The target is a DNA integration/recombination/inversion protein from Bacilli.

Target sequence: MRRKKGVYKGRPLLYSPNAKDPQKRVIYHRVVEMLEEGKAISKIAKEVNITRQTVYRIKHDKGLS

Starting binder sequence: MSPLEEKARHIQQALELMDRQYRLFWRLKRAGASERAIARARRKFREYLEIFSDFDISKFSEEDRRRYMRDLEEYRRRLRELEQ

Predicted structure:
């Protein structure tokens, strides 16, 4: 689905494939990898030491597109 | 865990991401999988190598910086292999 175009993109996602900090890019990709493996959100959050809300935000950002 | 130790941990995670895609690439090749699946594994390996190469290691010891540079050279060699 084509994304609507806009000039204001809101607050940047801390964990994204384009984060300035490579540590956050690694965390993003590891989370995506575990989501693709079907691991539970709570287990993913514990493994990478981030909140469940952050894992859900990553899932939403990746899974809706 | 200290900030340097945390960074080292994430560098290791980048290596693990690359290792998994490298093994996946060869498993798919040997199995005769689709070219799309093989290309995806190669593309992910390349992307993860770019992340690995982008870490700021200036605060690491000289010995640790040398290890990092050796790993960078090796994984760049592996990427060239996958691109053949």
């Amino acid at each position: 689905m084509r994304r609507k175009k806009g000039v204001y993109k809101g607050r940047p996602l801390l964990y994204s494939p384009n984060a300035k900090d490579p540590q956050k890019r690694v965390i993003y990709h590891r989370v995506v990898e575990m989501l693709e493996e079907g691991k539970a959100i709570s287990k993913i959050a514990k493994e990478v030491n981030i909140t469940r809300q952050t894992v859900y935000r990553i899932k939403h950002d990746k899974g809706l597109s | 865990m200290s900030p340097l130790e945390e960074k080292a941990r994430h560098i290791q995670q980048a290596l693990e991401l690359m290792d998994r895609q490298y093994r996946l690439f060869w498993r798919l090749k040997r199995a005769g999988a689709s070219e799309r699946a093989i290309a995806r594994a190669r593309r992910k390996f390349r992307e993860y190598l770019e992340i690995f190469s982008d870490f700021d290691i200036s605060k690491f010891s000289e010995e640790d910086r040398r290890r990092y540079m050796r790993d960078l050279e090796e994984y760049r060699r592996r990427l060239r292999e996958l691109e053949q």

All structures and binding effects described here are predicted by computer, and none is a laboratory measurement.

What does p.Arg20Gln do in the binder's first helix? The starting design, which is the initial parent sequence, cannot be placed reliably on the target, so Arg20 has no known partner. The variant scores below the parent sequence. Glutamine keeps a polar side chain while removing a positive charge, but this variant's position is also uncertain, so no contact explains the result.

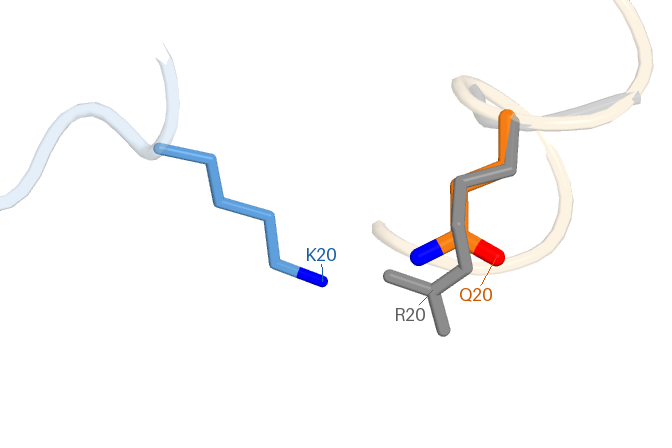
The binder's p.Arg20Gln near target Lys20, with the old side chain in gray, the new one in orange and target residues in blue. These views use one predicted model apiece and draw its polar contacts as dashes; the text follows the consensus of the predictions, so the two can differ.

How does the binder fare with p.Ile51Val in its second helix and p.Met69Ala in its third? Neither original residue has an identifiable contact. The pair is predicted to bind worse and is dropped. Both mutations shrink hydrophobic side chains, but with the binding position still unresolved, neither can be singled out.

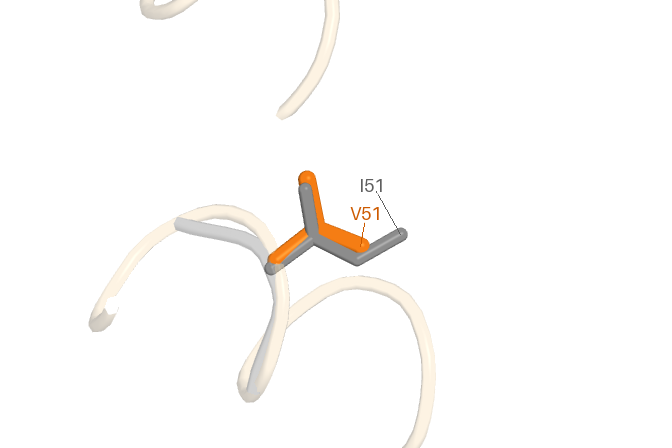
The binder's p.Ile51Val, with no target residue near enough to draw.

What comes of replacing the rings at binder positions 10 and 48, through p.His10Asn and p.Tyr48Asn? They lie in the first and second helices, again without known partners. This trial scores below the parent sequence, which stays in place. Asparagine offers less surface for packing than either ring, though no dependable model of the complex emerges to test that explanation.

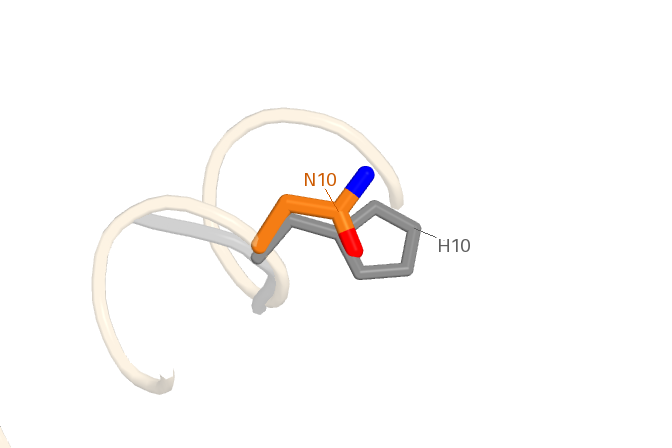
The binder's p.His10Asn, with no target residue within drawing range.

Does anything change with p.Leu24Arg in the binder's first helix and p.Asp56Asn in a loop? Neither Leu24 nor Asp56 can be assigned a contact. The variant is predicted to bind better and becomes the parent sequence, now with a defined position on the target. Neither new residue makes a consistent contact at this stage. Both mutations make the binder more positive, which may suit the acidic patch formed by target Glu33, Glu36 and Glu37, but their contributions cannot be separated.

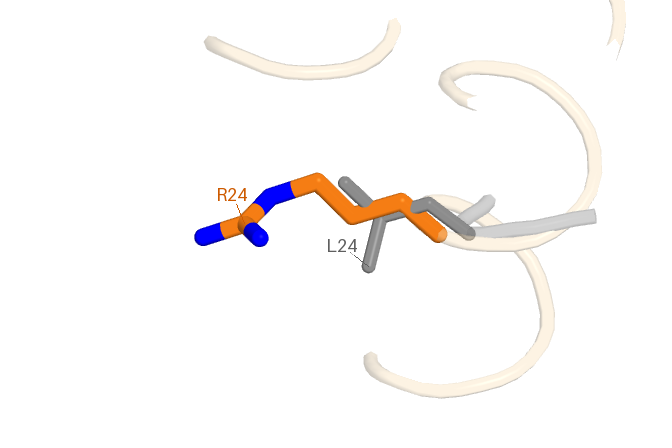
The site of p.Leu24Arg on the binder, with no target residue close enough to show.

What is the effect of p.Gln13Glu? Gln13, in the binder's first helix, lies against target Arg30 and forms a hydrogen bond with it. The mutation scores far below the parent sequence, and the binder loses its defined position. A glutamate beside an arginine might promise a salt bridge, yet none can be established. The site may need the neutral amide, which can donate hydrogen bonds as well as accept them.

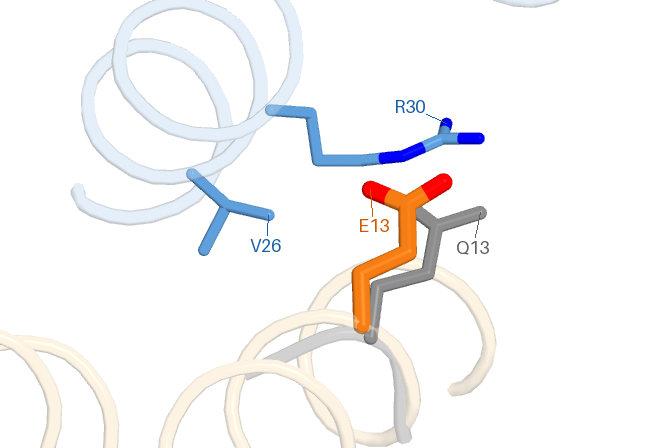
The binder's p.Gln13Glu beside target Val26 and Arg30.

How do p.Glu47Gln and p.Ile51Phe act together in the binder's second helix? Glu47 hydrogen-bonds to target His29, while Ile51 rests on target Pro22 and Arg25. Predicted binding is much worse, so both mutations are discarded. The variant has no reliable placement. A phenyl ring may be too bulky for the space at position 51, although removing the charge beside His29 could also be responsible.

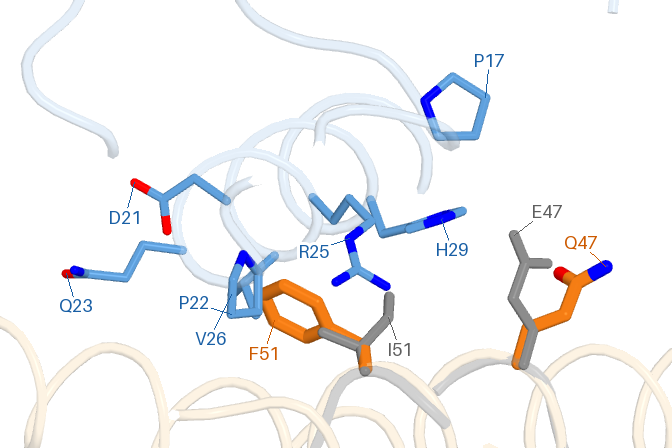
The binder's p.Ile51Phe and p.Glu47Gln, with target residues including Pro22, Arg25, Val26 and His29.

What happens when p.Tyr48His exchanges one aromatic ring for another? Tyr48, in the binder's second helix, presses against target His29 and hydrogen-bonds to target Glu33. The variant falls far below the parent sequence in score, and its contacts can no longer be resolved. Histidine is shorter and lacks the hydroxyl, so it probably cannot cover His29 and reach Glu33 at once.

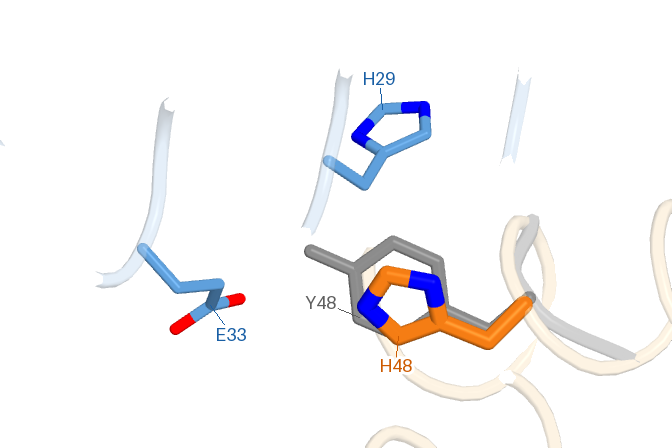
The binder's p.Tyr48His next to target His29 and Glu33.

What does p.Ile51Val do alone, in the present parent sequence? Binder Ile51 sits against target Pro22 and Arg25. This time the mutation is predicted to bind better, and it is carried forward. Valine keeps the same partners, while binder Glu47 shifts from hydrogen bonding with target His29 to packing against it. Losing a methyl group may let the helix settle more comfortably. The earlier trial with valine also carried p.Met69Ala and began from a poorly placed binder, so it was a different test.

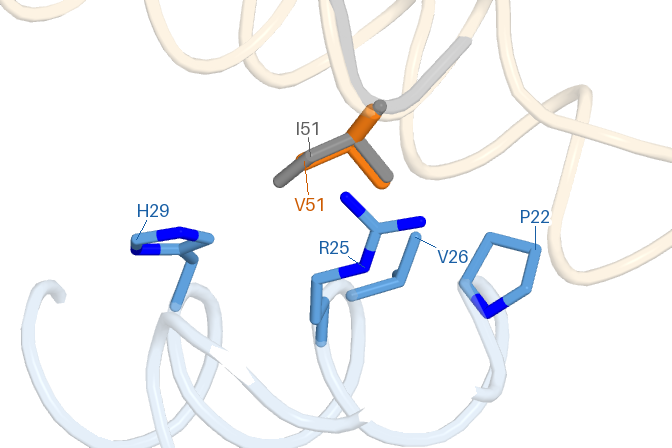
The binder's p.Ile51Val among target Pro22, Arg25, Val26 and His29.

Where do p.Lys44Trp and p.Asp54Gly leave the design? Both are in the binder's second helix, where Lys44 forms salt bridges with target Glu33 and Glu36, and Asp54 lies against target Arg25 and pairs with its charge. The variant scores far below the parent sequence and cannot be positioned with confidence. Neither replacement can form a salt bridge, and glycine also tends to loosen helices, so either mutation could account for the loss.

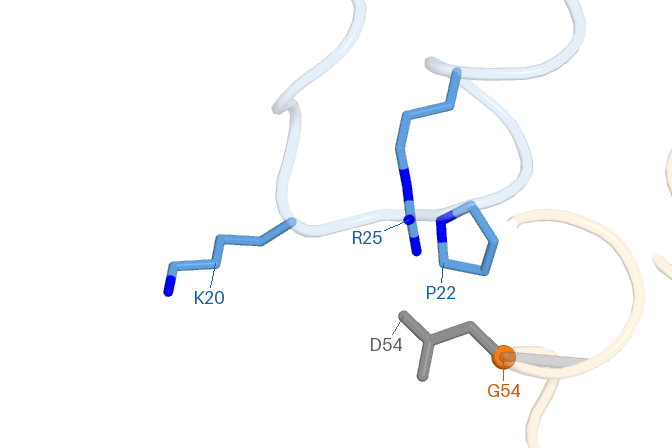
The binder's p.Asp54Gly with target Lys20, Pro22 and Arg25.

What follows from combining p.Leu17Tyr with p.Arg40Leu? Leu17, in the binder's first helix, nestles against target His29 and Arg30, and Arg40, in its second, makes a salt bridge with target Glu36. The combination is predicted to bind much worse. No clear binding arrangement survives. Tyrosine may crowd the space that leucine fills, and leucine at position 40 cannot pair with an acid, but the trial does not distinguish these effects.

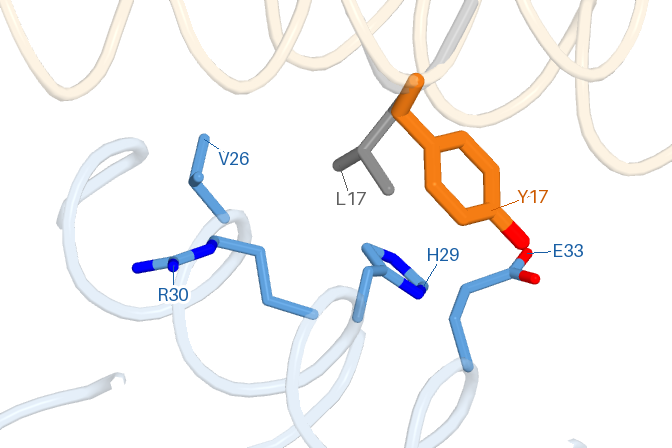
The binder's p.Leu17Tyr facing target Val26, His29, Arg30 and Glu33.

And what about p.Leu17Gln by itself? It replaces the same binder leucine, which touches target His29 and Arg30, with a polar residue of similar size. The score drops far below that of the parent sequence, and the binder's placement becomes uncertain. Although its target neighbors are polar, this position seems to need a compact hydrophobic side chain, probably to cover the histidine ring and the arginine's carbon stem.

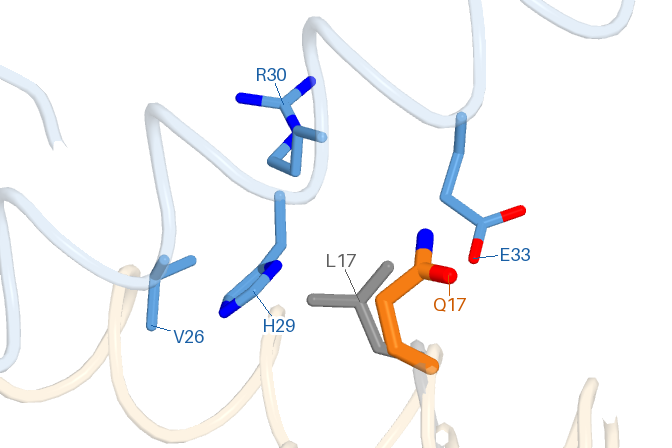
The binder's p.Leu17Gln near target Val26, His29, Arg30 and Glu33.

How does the design respond to p.Gln13Asn with p.Phe55Met? Binder Gln13 hydrogen-bonds to target Arg30 and leans on it, while Phe55, in a binder loop, covers target Pro22, Gln23 and Val26. The variant is predicted to bind far worse, with no trustworthy contacts to inspect. Asparagine keeps the amide but shortens its reach, and methionine stays hydrophobic but gives up the flat ring. Either difference may matter.

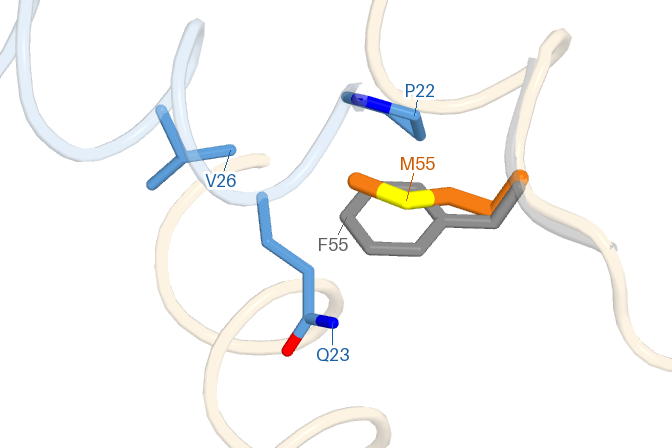
The binder's p.Phe55Met with target Pro22, Gln23 and Val26.

What does the extra bulk of p.Ala14Leu do? Ala14, in the binder's first helix, only grazes target Val26. The variant scores above the parent sequence and takes its place. Leu14 now packs against Val26, and the likely explanation is that it fills a gap over this hydrophobic residue while remaining well suited to a helix.

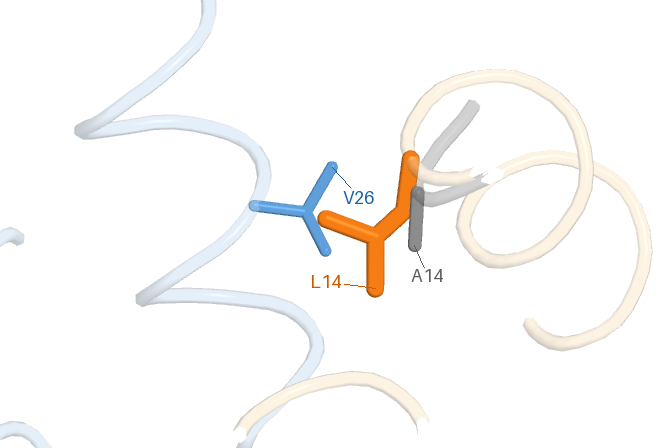
The binder's p.Ala14Leu opposite target Val26.

What happens if p.Gln13Ala trims the neighboring binder residue to a methyl group? Gln13 supplies both packing and a hydrogen bond to target Arg30. Predicted binding is far worse than for the parent sequence, and the complex is no longer well defined. Alanine has neither the reach nor the amide. Taken with the glutamate and asparagine trials, this suggests that both glutamine's length and its neutral polar tip matter.

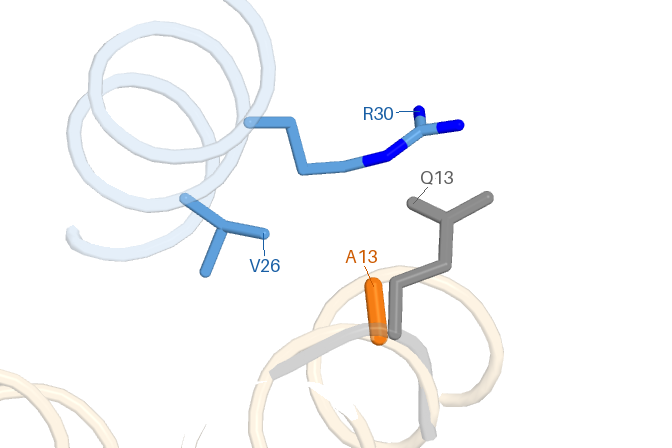
The binder's p.Gln13Ala with target Val26 and Arg30.

What results from p.Arg40Met together with p.Phe55Lys? Binder Arg40 pairs with the charge of target Glu36, and binder Phe55 lies across target Pro22, Gln23 and Val26. This trial scores far below the parent sequence and yields no reliable placement. Methionine cannot keep the salt bridge, and lysine brings a charge to a largely hydrophobic patch. Both are plausible causes, but neither position is ever changed alone.

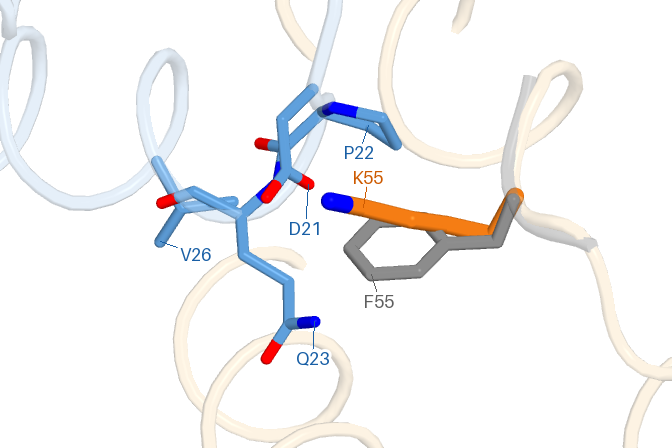
The binder's p.Phe55Lys near target Asp21, Pro22, Gln23 and Val26.

What do p.Met18Ile and p.Leu82Ile do, in the binder's first and third helices? Neither original residue touches the target consistently. The pair is predicted to bind far better and becomes the parent sequence. The isoleucines make no lasting target contact either, so the contacts do not explain the gain. A change in the binder's own packing is possible, and neither mutation can take the credit alone.

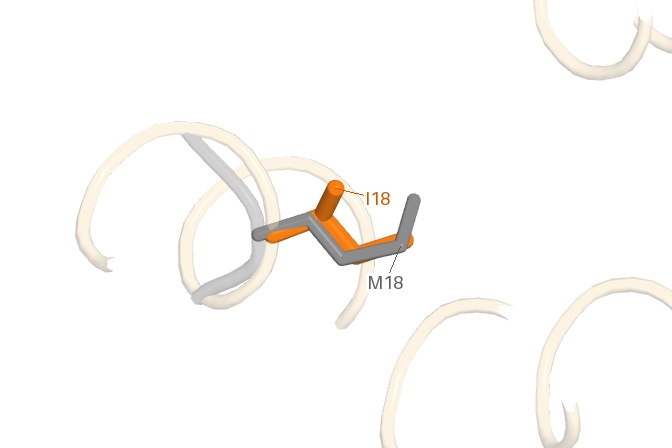
The binder's p.Met18Ile, with no target residue near enough to appear.

How does p.Gln21Ala compare? Gln21, in the binder's first helix, hydrogen-bonds to target Glu33. The variant scores about level with the parent sequence, which is retained. Ala21 has no consistent target contact, so the hydrogen bond appears dispensable, perhaps because binder Arg24, Lys44 and Tyr48 also engage Glu33 in the parent sequence.

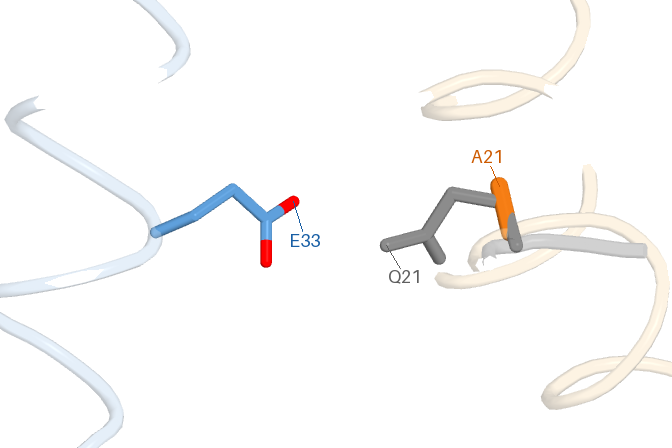
The binder's p.Gln21Ala beside target Glu33.

The best design overall carries p.Ala14Leu, p.Met18Ile, p.Leu24Arg, p.Ile51Val, p.Asp56Asn and p.Leu82Ile. It scores far above the starting design, and its interface is predicted with confidence.

Final binder sequence: MSPLEEKARHIQQLLELIDRQYRRFWRLKRAGASERAIARARRKFREYLEVFSDFNISKFSEEDRRRYMRDLEEYRRRLREIEQ

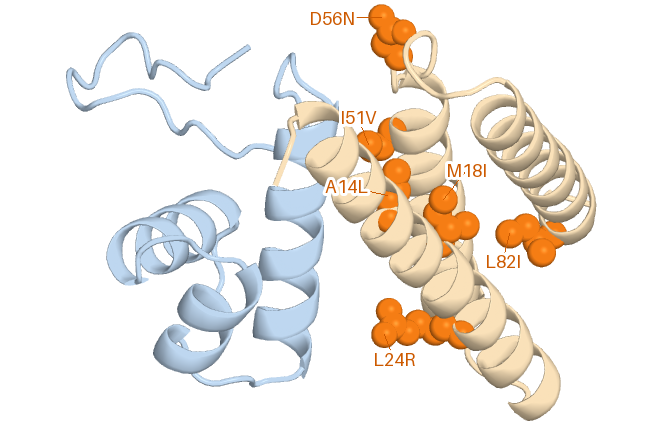
The whole final complex, with the target in pale blue, the binder in pale orange and side chains that differ from the start as orange spheres.

The predictions favor a binder that lays its first two helices and an adjoining loop along the target's helical stretch from Pro22 to Glu37. Around target Pro22 and Val26, they favor closely fitted hydrophobic side chains: leucine over alanine at binder position 14, valine over isoleucine at 51, and probably the ring of Phe55. Binder Lys7 and His10 add contacts with target Gln23, and His10 also touches target Ile27. In the middle, binder Gln13 and Leu17 hold target Arg30, while Leu17, Glu47 and Tyr48 meet target His29.

Complementary charges flank this center. Binder Asp54 pairs with target Arg25, and binder Arg20, Arg24, Arg40 and Lys44 form salt bridges to the patch of target Glu33, Glu36 and Glu37. Arg24 acquires its bridge to Glu33 only after the trial that introduces it.

The clearest changes to avoid are shortening or charging binder Gln13, making Leu17 polar and replacing Tyr48 with histidine. Paired mutations also argue, less directly, against extra bulk at positions 17 and 51, losing Phe55 and removing the salt bridges. The hydrogen bond from Gln21 seems optional, whereas residues with no steady target contact deserve attention, since changes among them bring a large predicted gain.